Tuning a nanobody against a Flavobacterium histidine kinase

The target is a histidine kinase from Flavobacterium, possibly just one domain of it. The binding site lies on helices and mixes hydrophobic, aromatic and charged side chains.

Target sequence: MEQPNIEYFEKLSNNNVSFKQKLIDIVKYEFPLELSDYESLIKNDKLKEASEIVHKLKHKIGVLGMTNSYVLAETFEHSLRDGGTENQAEFESVLVTVKVFIDQL

Starting nanobody sequence: EVQLVESGGGVVQPGGSLRLSCAASGFIFEIYNMYWYRQAAGIERELIASISRSGIANYVDSVKGRFTISRDNSENTMYLQMNSLRAEDTGLYYCTAFQLIALGPFYFEANEYWGQGTLVTVSS

The predicted pose of the binder on its target:
Amino acid sequence: MEQPNIEYFEKLSNNNVSFKQKLIDIVKYEFPLELSDYESLIKNDKLKEASEIVHKLKHKIGVLGMTNSYVLAETFEHSLRDGGTENQAEFESVLVTVKVFIDQL
Amino acid sequence: EVQLVESGGGVVQPGGSLRLSCAASGFIFEIYNMYWYRQAAGIERELIASISRSGIANYVDSVKGRFTISRDNSENTMYLQMNSLRAEDTGLYYCTAFQLIALGPFYFEANEYWGQGTLVTVSS
Repeated sequence: MEQPNIEYFEKLSNNNVSFKQKLIDIVKYEFPLELSDYESLIKNDKLKEASEIVHKLKHKIGVLGMTNSYVLAETFEHSLRDGGTENQAEFESVLVTVKVFIDQL
Repeated sequence: EVQLVESGGGVVQPGGSLRLSCAASGFIFEIYNMYWYRQAAGIERELIASISRSGIANYVDSVKGRFTISRDNSENTMYLQMNSLRAEDTGLYYCTAFQLIALGPFYFEANEYWGQGTLVTVSS
């Protein structure tokens, strides 16, 4: 299974320690909120709204270096906009992996 | 030149209220997510509230229900209404801006700005 890492944060922050910490802070703060929103929207069949949250989660997946999972998330995002749920289980498996990583930061 | 300028700090009794402002200039305010951090003496800065570019607000548990973040894109200003203040709310309050830009597949840039902070003292 593809694993997250924070190596890309060095590039995003231009090797600035304070900015790197801010990136970490923001991901740790926002990911649990977005995950909770996603779960609620899916449970209530609000697929178009869920696609907007998946868009945000996709970008967090991307900055965590998970390039294969990013493509998976993009496909799921588009499926949700069209009223489908293609790859939902696979995407949710990625979210579990990210959650474990975020909790240990 | 980019500037974030906080104001509205001061001394207040427990249970009191303050309203902080963060005036922004030199960048496109409406496309940035905005955040409040606070820093008590001897402690690292902590993120306490956020408001997305679309106006969705979130809070950490310790301030939820007492603090309200808002933004006025026409005035390039963010606010923090702080009610029911407690001694543990004492500290420097910083506004900050963050943007993640997707430049292509798997290629991102991030931008950030910080204010200088405004002091809030909650004291009997």

All structures and binding outcomes here come from computation, not measurement. Residues are numbered sequentially along each chain, not by an antibody scheme.

The binder meets the target's Phe19, Lys22 and Val63 largely through its third binding loop, CDR3, while CDR1, CDR2 and the framework reach Asp25, Ile26, Tyr29 and Glu30. Each variant is built from the best design so far and compared with it, and its swaps are carried forward only where stated.

What happens with E112D, at a CDR3 glutamate that rests against the target's Phe19 and forms a salt bridge with Lys22? Predicted binding is weaker. Aspartate keeps those contacts, but the binder's Ala97 loses a backbone hydrogen bond with Lys22, and its Ala110 parts from the target's Leu12. The shorter acid may hold the bridge at the expense of its neighbours' fit.

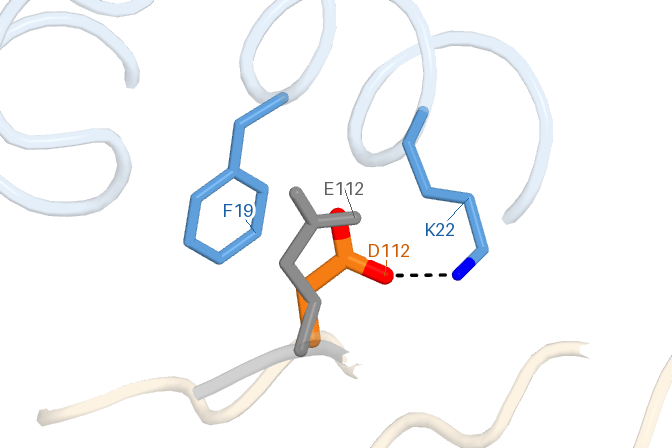
E112D beside the target's Phe19 and Lys22, with the old side chain gray, the new one orange and target residues blue. These views use one predicted model apiece and draw its polar contacts as dashes; the description keeps to bonds found in a majority of the models.

How does F98V fare, given that the binder's Phe98, in CDR3, lies against the target's Phe19, Leu23 and Ile26? The modelled interaction gets much weaker, and no reliable bound arrangement emerges. Valine is hydrophobic too, but probably too short to cover this patch.

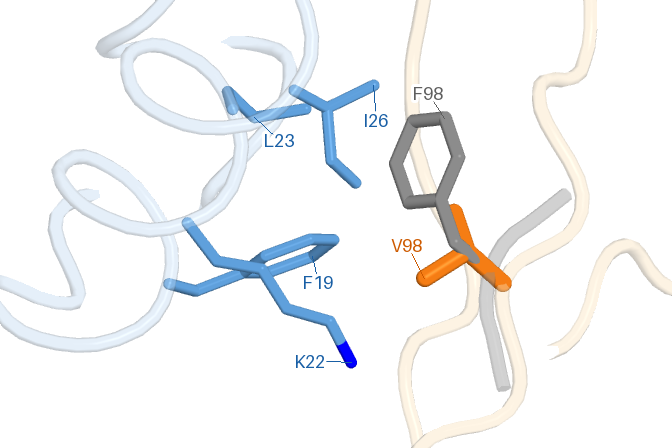
F98V laid onto the earlier pose, near the target's Phe19, Leu23 and Ile26.

The binder's Phe108, also in CDR3, touches the target's Tyr8, His59, Gly62 and Val63 and makes a backbone hydrogen bond with Tyr8. What does F108L do? Predicted binding is far weaker, with the nanobody's placement uncertain. Leucine likely cannot match the broad, flat surface of a ring.

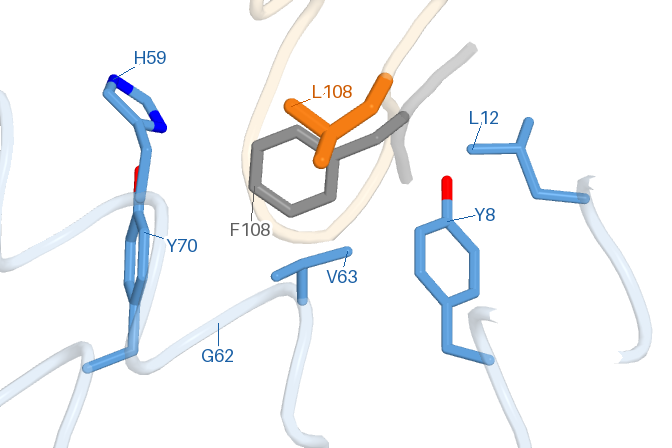
F108L among the target's Tyr8, His59, Gly62 and Val63.

What about L100Y with A110V, where CDR3's Leu100 meets the target's Val63 and its Ala110 meets the target's Leu12 and Phe19? Together they make the modelled interaction much weaker, leaving no dependable structure. Both swaps add bulk, so crowding is plausible, though either could be responsible.

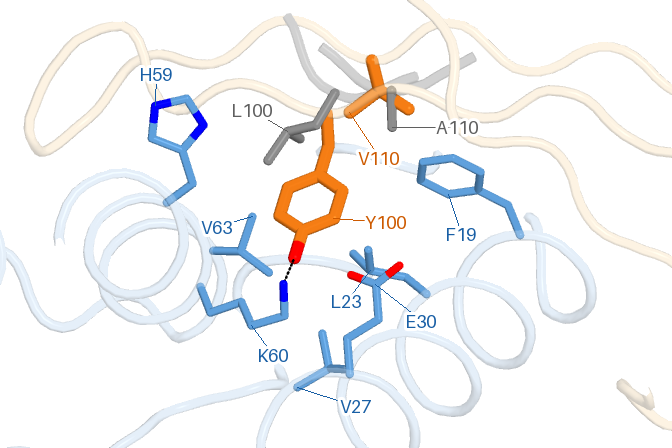
L100Y and A110V near the target's Phe19, Leu23, His59 and Val63.

In CDR3, Phe106 lies on the target's Thr67, Tyr70 and Val71. What follows when F106N is paired with A110R, at the alanine facing the target's Leu12 and Phe19? Predicted binding is far weaker, and the complex cannot be modelled with confidence. Lost hydrophobic surface, a long charged side chain in an oily spot, or both could explain it.

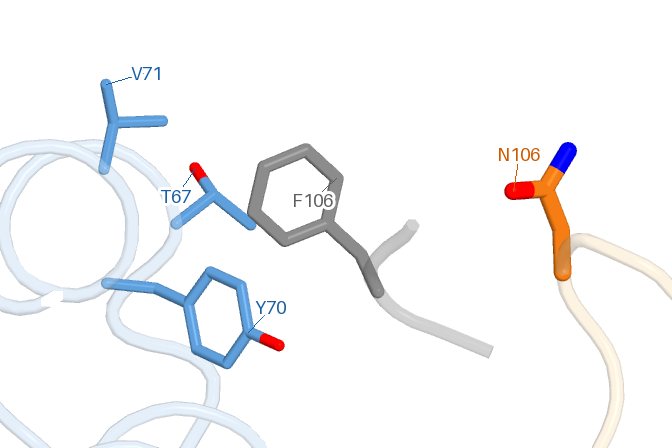
F106N laid onto the earlier pose, beside the target's Thr67, Tyr70 and Val71.

How does the binder respond to F108I with E112G, replacing the ring by the target's Tyr8 and His59 and the acid paired with its Lys22? The modelled interaction gets much weaker, with no clear binding position. Two interface side chains change at once, and glycine may also loosen the loop, so the causes cannot be separated.

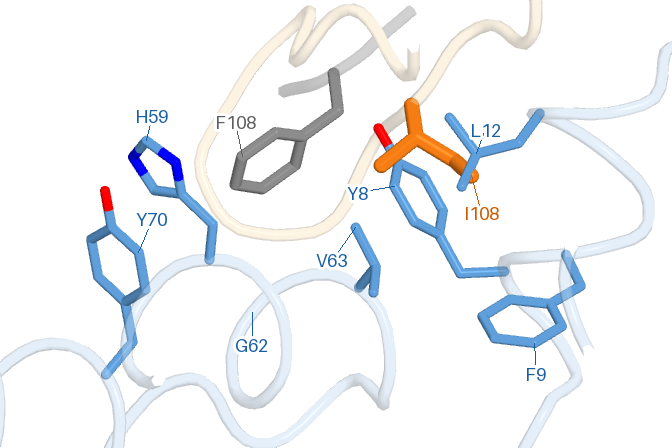
F108I laid onto the earlier pose, among the target's Tyr8, His59 and Val63.

What does E112V do on its own, at the binder's contact with the target's Phe19 and Lys22? It leaves predicted binding far weaker and the pose in doubt. Valine cannot form a salt bridge, and the milder loss with aspartate suggests that the charge matters.

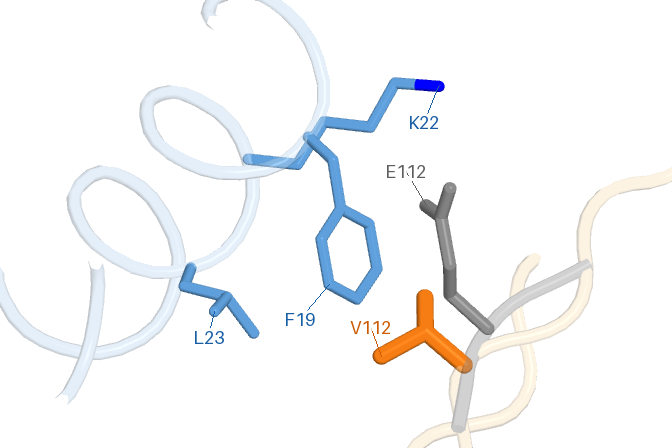
E112V beside the target's Phe19, Lys22 and Leu23.

In CDR2, Ser50 hydrogen-bonds to the target's Tyr29, while Ile56 has no steady partner. What comes of S50V with I56E? The modelled interaction gets much weaker. Val50 still touches Tyr29 but loses the hydrogen bond. The binder's Glu56 sits near the target's Asp37, and the binder's Arg53 near the target's Lys56. The missing bond and these like-charge pairings may each contribute.

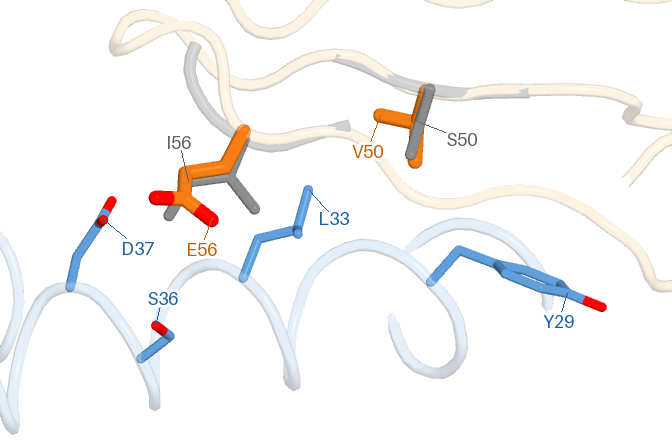
S50V and I56E near the target's Tyr29 and Asp37, with the old binder laid onto the new pose.

What about N111S, at a CDR3 asparagine that only grazes the target's Phe19? Predicted binding is stronger, and this variant becomes the best design so far. Serine makes just as little contact, so the interface does not explain the gain, though a smaller residue might suit the loop's shape. Ser111 is carried forward.

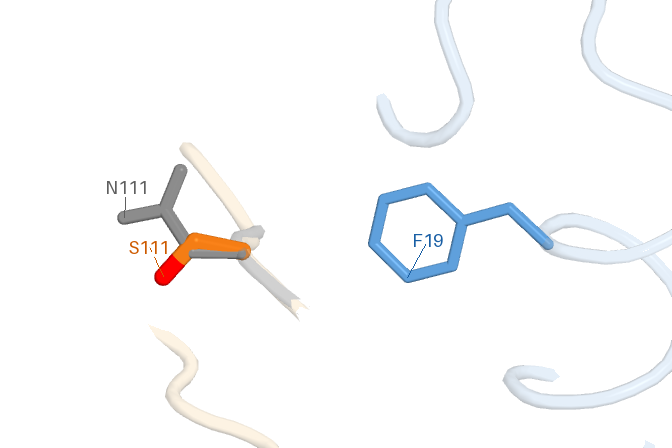
N111S beside the target's Phe19.

The binder's Tyr35, in CDR1, leans on the target's Ile26 and hydrogen-bonds to Glu30. How does Y35I turn out? The modelled interaction gets far weaker, and the nanobody cannot be placed reliably. Isoleucine lacks both the ring and the hydroxyl, which probably let tyrosine serve a hydrophobic and a charged neighbour at once.

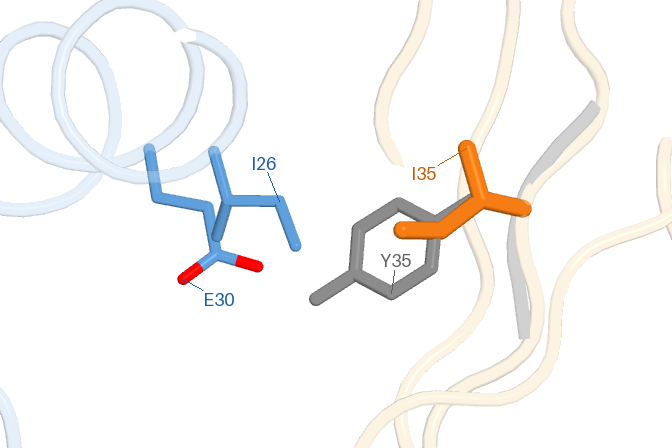
Y35I laid onto the earlier pose, by the target's Ile26 and Glu30.

In CDR2, Asn58 touches the target's Tyr29 and Leu33 and has a backbone hydrogen bond with Tyr29. What does N58D change? Predicted binding is about the same, and the swap is not kept. Asp58 only brushes Tyr29, and the nanobody shifts. Its Tyr35 trades the target's Ile26 and Glu30 for Lys22 and Asp25, while its framework Tyr37 moves a hydrogen bond from the target's Asp25 to Ser18. The new contacts may roughly offset the lost ones.

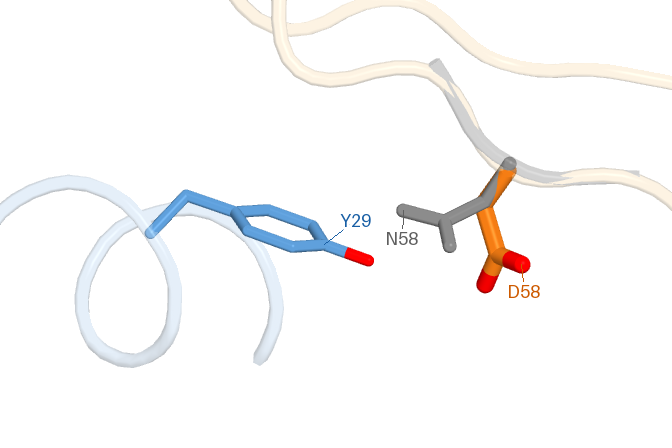
N58D by the target's Tyr29, with the old binder laid onto the new pose.

What happens when A102L, at a CDR3 alanine against the target's His59, joins E112F, at the glutamate bridging to the target's Lys22? The modelled interaction gets much weaker. Leu102 hardly reaches the target, while Phe112 contacts Phe19, Lys22 and Ile26. Lys22 loses its salt bridge and its hydrogen bonds with the binder's Thr96 and Ala97. Extra hydrophobic contact seems a poor substitute for that network, although Leu102 may share the blame.

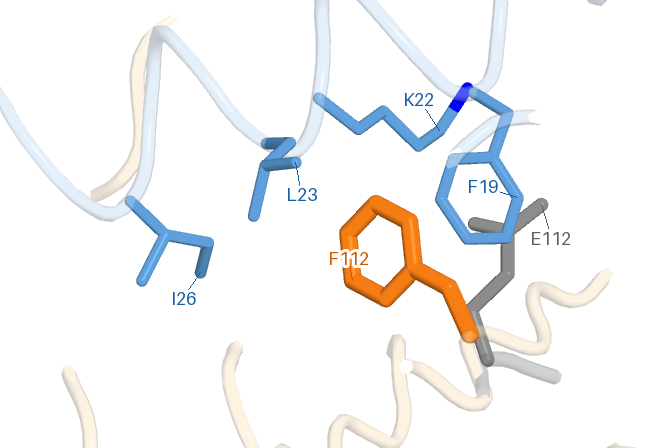
E112F among the target's Phe19, Lys22, Leu23 and Ile26.

How does F98S fare, at the binder's ring over the target's Phe19, Leu23 and Ile26? Predicted binding is far weaker, without a trustworthy pose. Small, polar serine and hydrophobic valine both do badly, which suggests that this patch needs a large nonpolar partner.

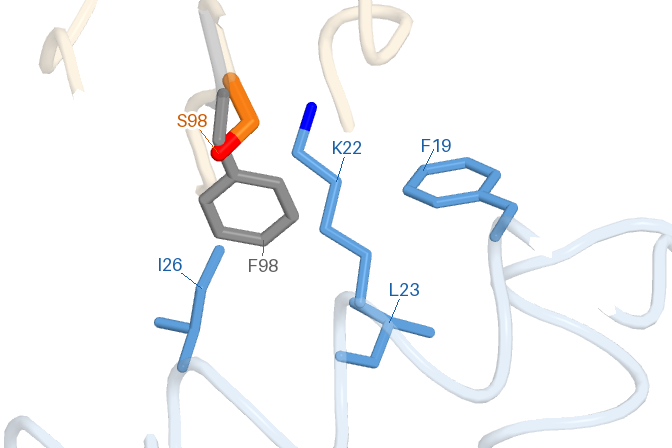
F98S laid onto the earlier pose, near the target's Phe19, Leu23 and Ile26.

What does N58L do, at the binder's asparagine beside the target's Tyr29 and Leu33? It makes the modelled interaction much weaker. Leucine touches Tyr29 but loses the backbone hydrogen bond and the Leu33 contact, and the nanobody moves, taking its Tyr35 and Tyr37 from their usual partners. N58D causes a similar shift at no evident cost, so movement alone does not explain the loss.

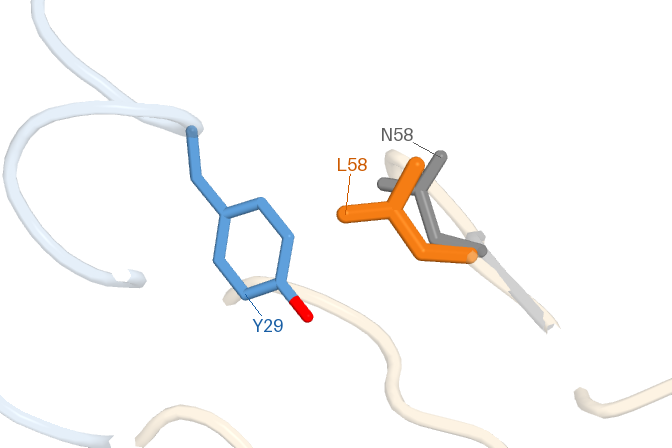
N58L by the target's Tyr29, with the old binder laid onto the new pose.

What comes of F108Y, where the binder's ring now contacts the target's Tyr8, His59, Gly62, Val63 and Tyr70? Predicted binding is stronger, and Tyr108 joins Ser111 in the best design so far. Tyrosine retains all those contacts except Tyr70 and adds a hydrogen bond to His59. Unlike leucine or isoleucine, it preserves the ring while offering a hydroxyl, the likely source of the gain.

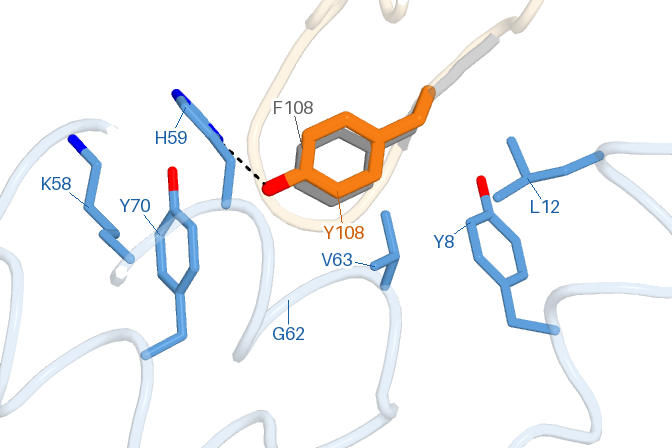
F108Y among the target's Tyr8, His59, Gly62, Val63 and Tyr70.

The binder's Asn33, in CDR1, only skims the target's Glu30. How does N33F turn out? The modelled interaction gets weaker. The new ring reaches the target's Asp25, Ile26, Tyr29 and Glu30, but the nanobody shifts, its Tyr35 leaving Ile26 and Glu30 and its Tyr37 losing the bond to Asp25. Phe33 may be competing for surface that Tyr35 already serves well.

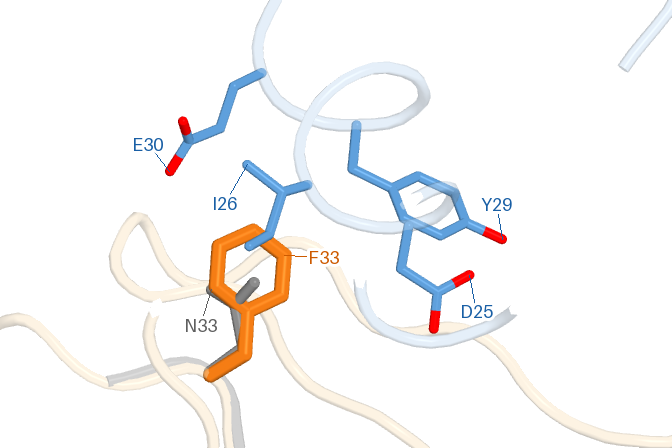
N33F near the target's Asp25, Ile26, Tyr29 and Glu30, with the old binder laid onto the new pose.

What does S111W do, at the CDR3 serine in faint contact with the target's Phe19? The modelled interaction gets far weaker, and no credible complex emerges. With serine ahead of asparagine and tryptophan well behind, this part of the loop seems to have little room for bulk.

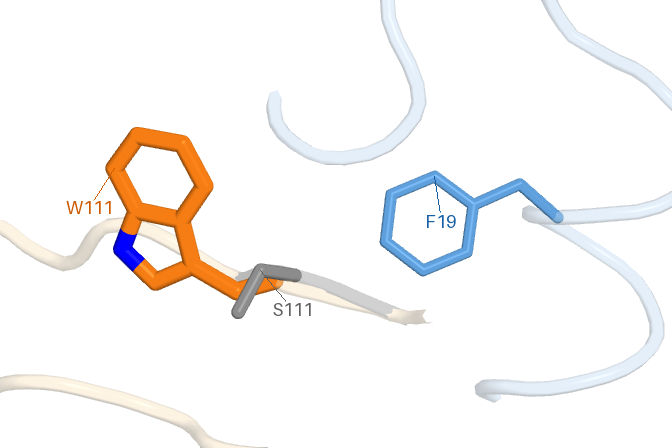
S111W beside the target's Phe19.

What about N58K, facing the target's Tyr29 and Leu33, together with E112D, facing its Phe19 and Lys22? Predicted binding is far weaker. Lys58 gains a salt bridge with the target's Asp37 and keeps the backbone bond with Tyr29, though it no longer rests against that residue. Asp112 holds its own bridge, but the binder's Ala110 again parts from the target's Leu12. E112D is unfavorable alone and probably contributes, yet the contacts do not account for so large a drop.

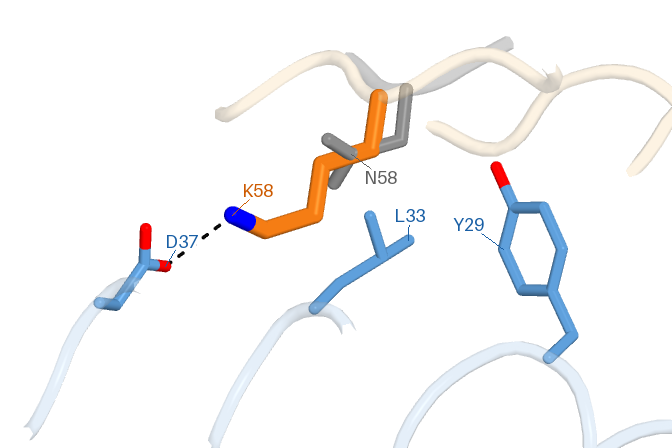
N58K near the target's Tyr29, Leu33 and Asp37.

The binder's Asn58 touches the target's Tyr29 and Leu33, and its Phe106 now lies on the target's Thr67 and Tyr70. How does N58R with F106L fare? The modelled interaction gets stronger, and both swaps are kept. Arg58 no longer rests against Tyr29, but it retains the backbone bond and the Leu33 contact and forms a salt bridge with the target's Asp37. Leu106 stays on Thr67 and Tyr70 and also reaches the target's Gly62. Either change may help, but neither is tested alone, and the lysine variant suggests that a bridge to Asp37 does not guarantee a gain.

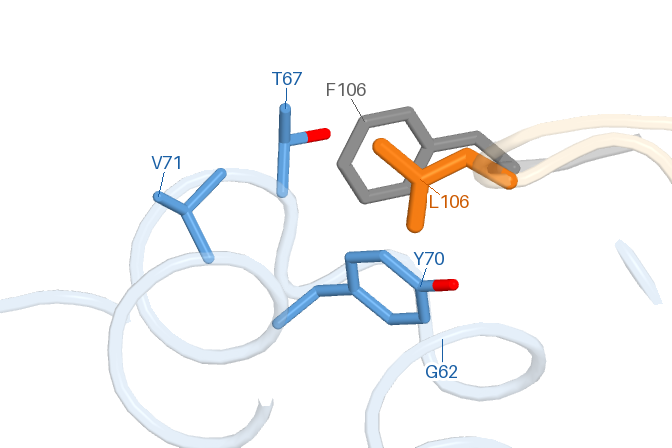
F106L beside the target's Gly62, Thr67, Tyr70 and Val71.

The best design overall carries N58R, F106L, F108Y and N111S. Its predicted binding is far stronger than that of the starting nanobody, and its interface is modelled with confidence.

Final nanobody sequence: EVQLVESGGGVVQPGGSLRLSCAASGFIFEIYNMYWYRQAAGIERELIASISRSGIARYVDSVKGRFTISRDNSENTMYLQMNSLRAEDTGLYYCTAFQLIALGPLYYEASEYWGQGTLVTVSS

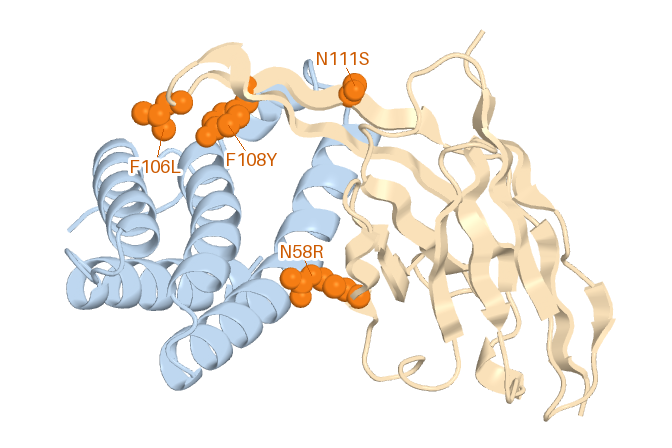
The whole final complex, with the target pale blue, the binder pale orange and the side chains that differ from the start as orange spheres.

What, then, does this target want from a binder? The predictions favor aromatic side chains at three binder positions: Phe98 over the target's Phe19, Leu23 and Ile26, Tyr35 across its Ile26 and Glu30, and Tyr108 among its Tyr8, His59, Gly62 and Val63. Each tyrosine supplies a hydrogen bond as well as a ring. The target's Lys22 is best served by a glutamate at binder position 112, supported by hydrogen bonds from the binder's Thr96 and Ala97.

Around that core, the predictions favor a small residue at binder position 111 and, as a pair, an arginine at 58 reaching the target's Asp37 and a leucine at 106. Keeping the binder's Ser50, Leu100, Ala102 and Ala110 looks prudent, as does keeping acid away from position 56, though that evidence comes only from paired swaps. The changes to avoid are trading the rings at 35, 98 or 108 for smaller side chains, shortening or removing the acid at 112, putting leucine at 58, and adding bulky rings at 33 or 111.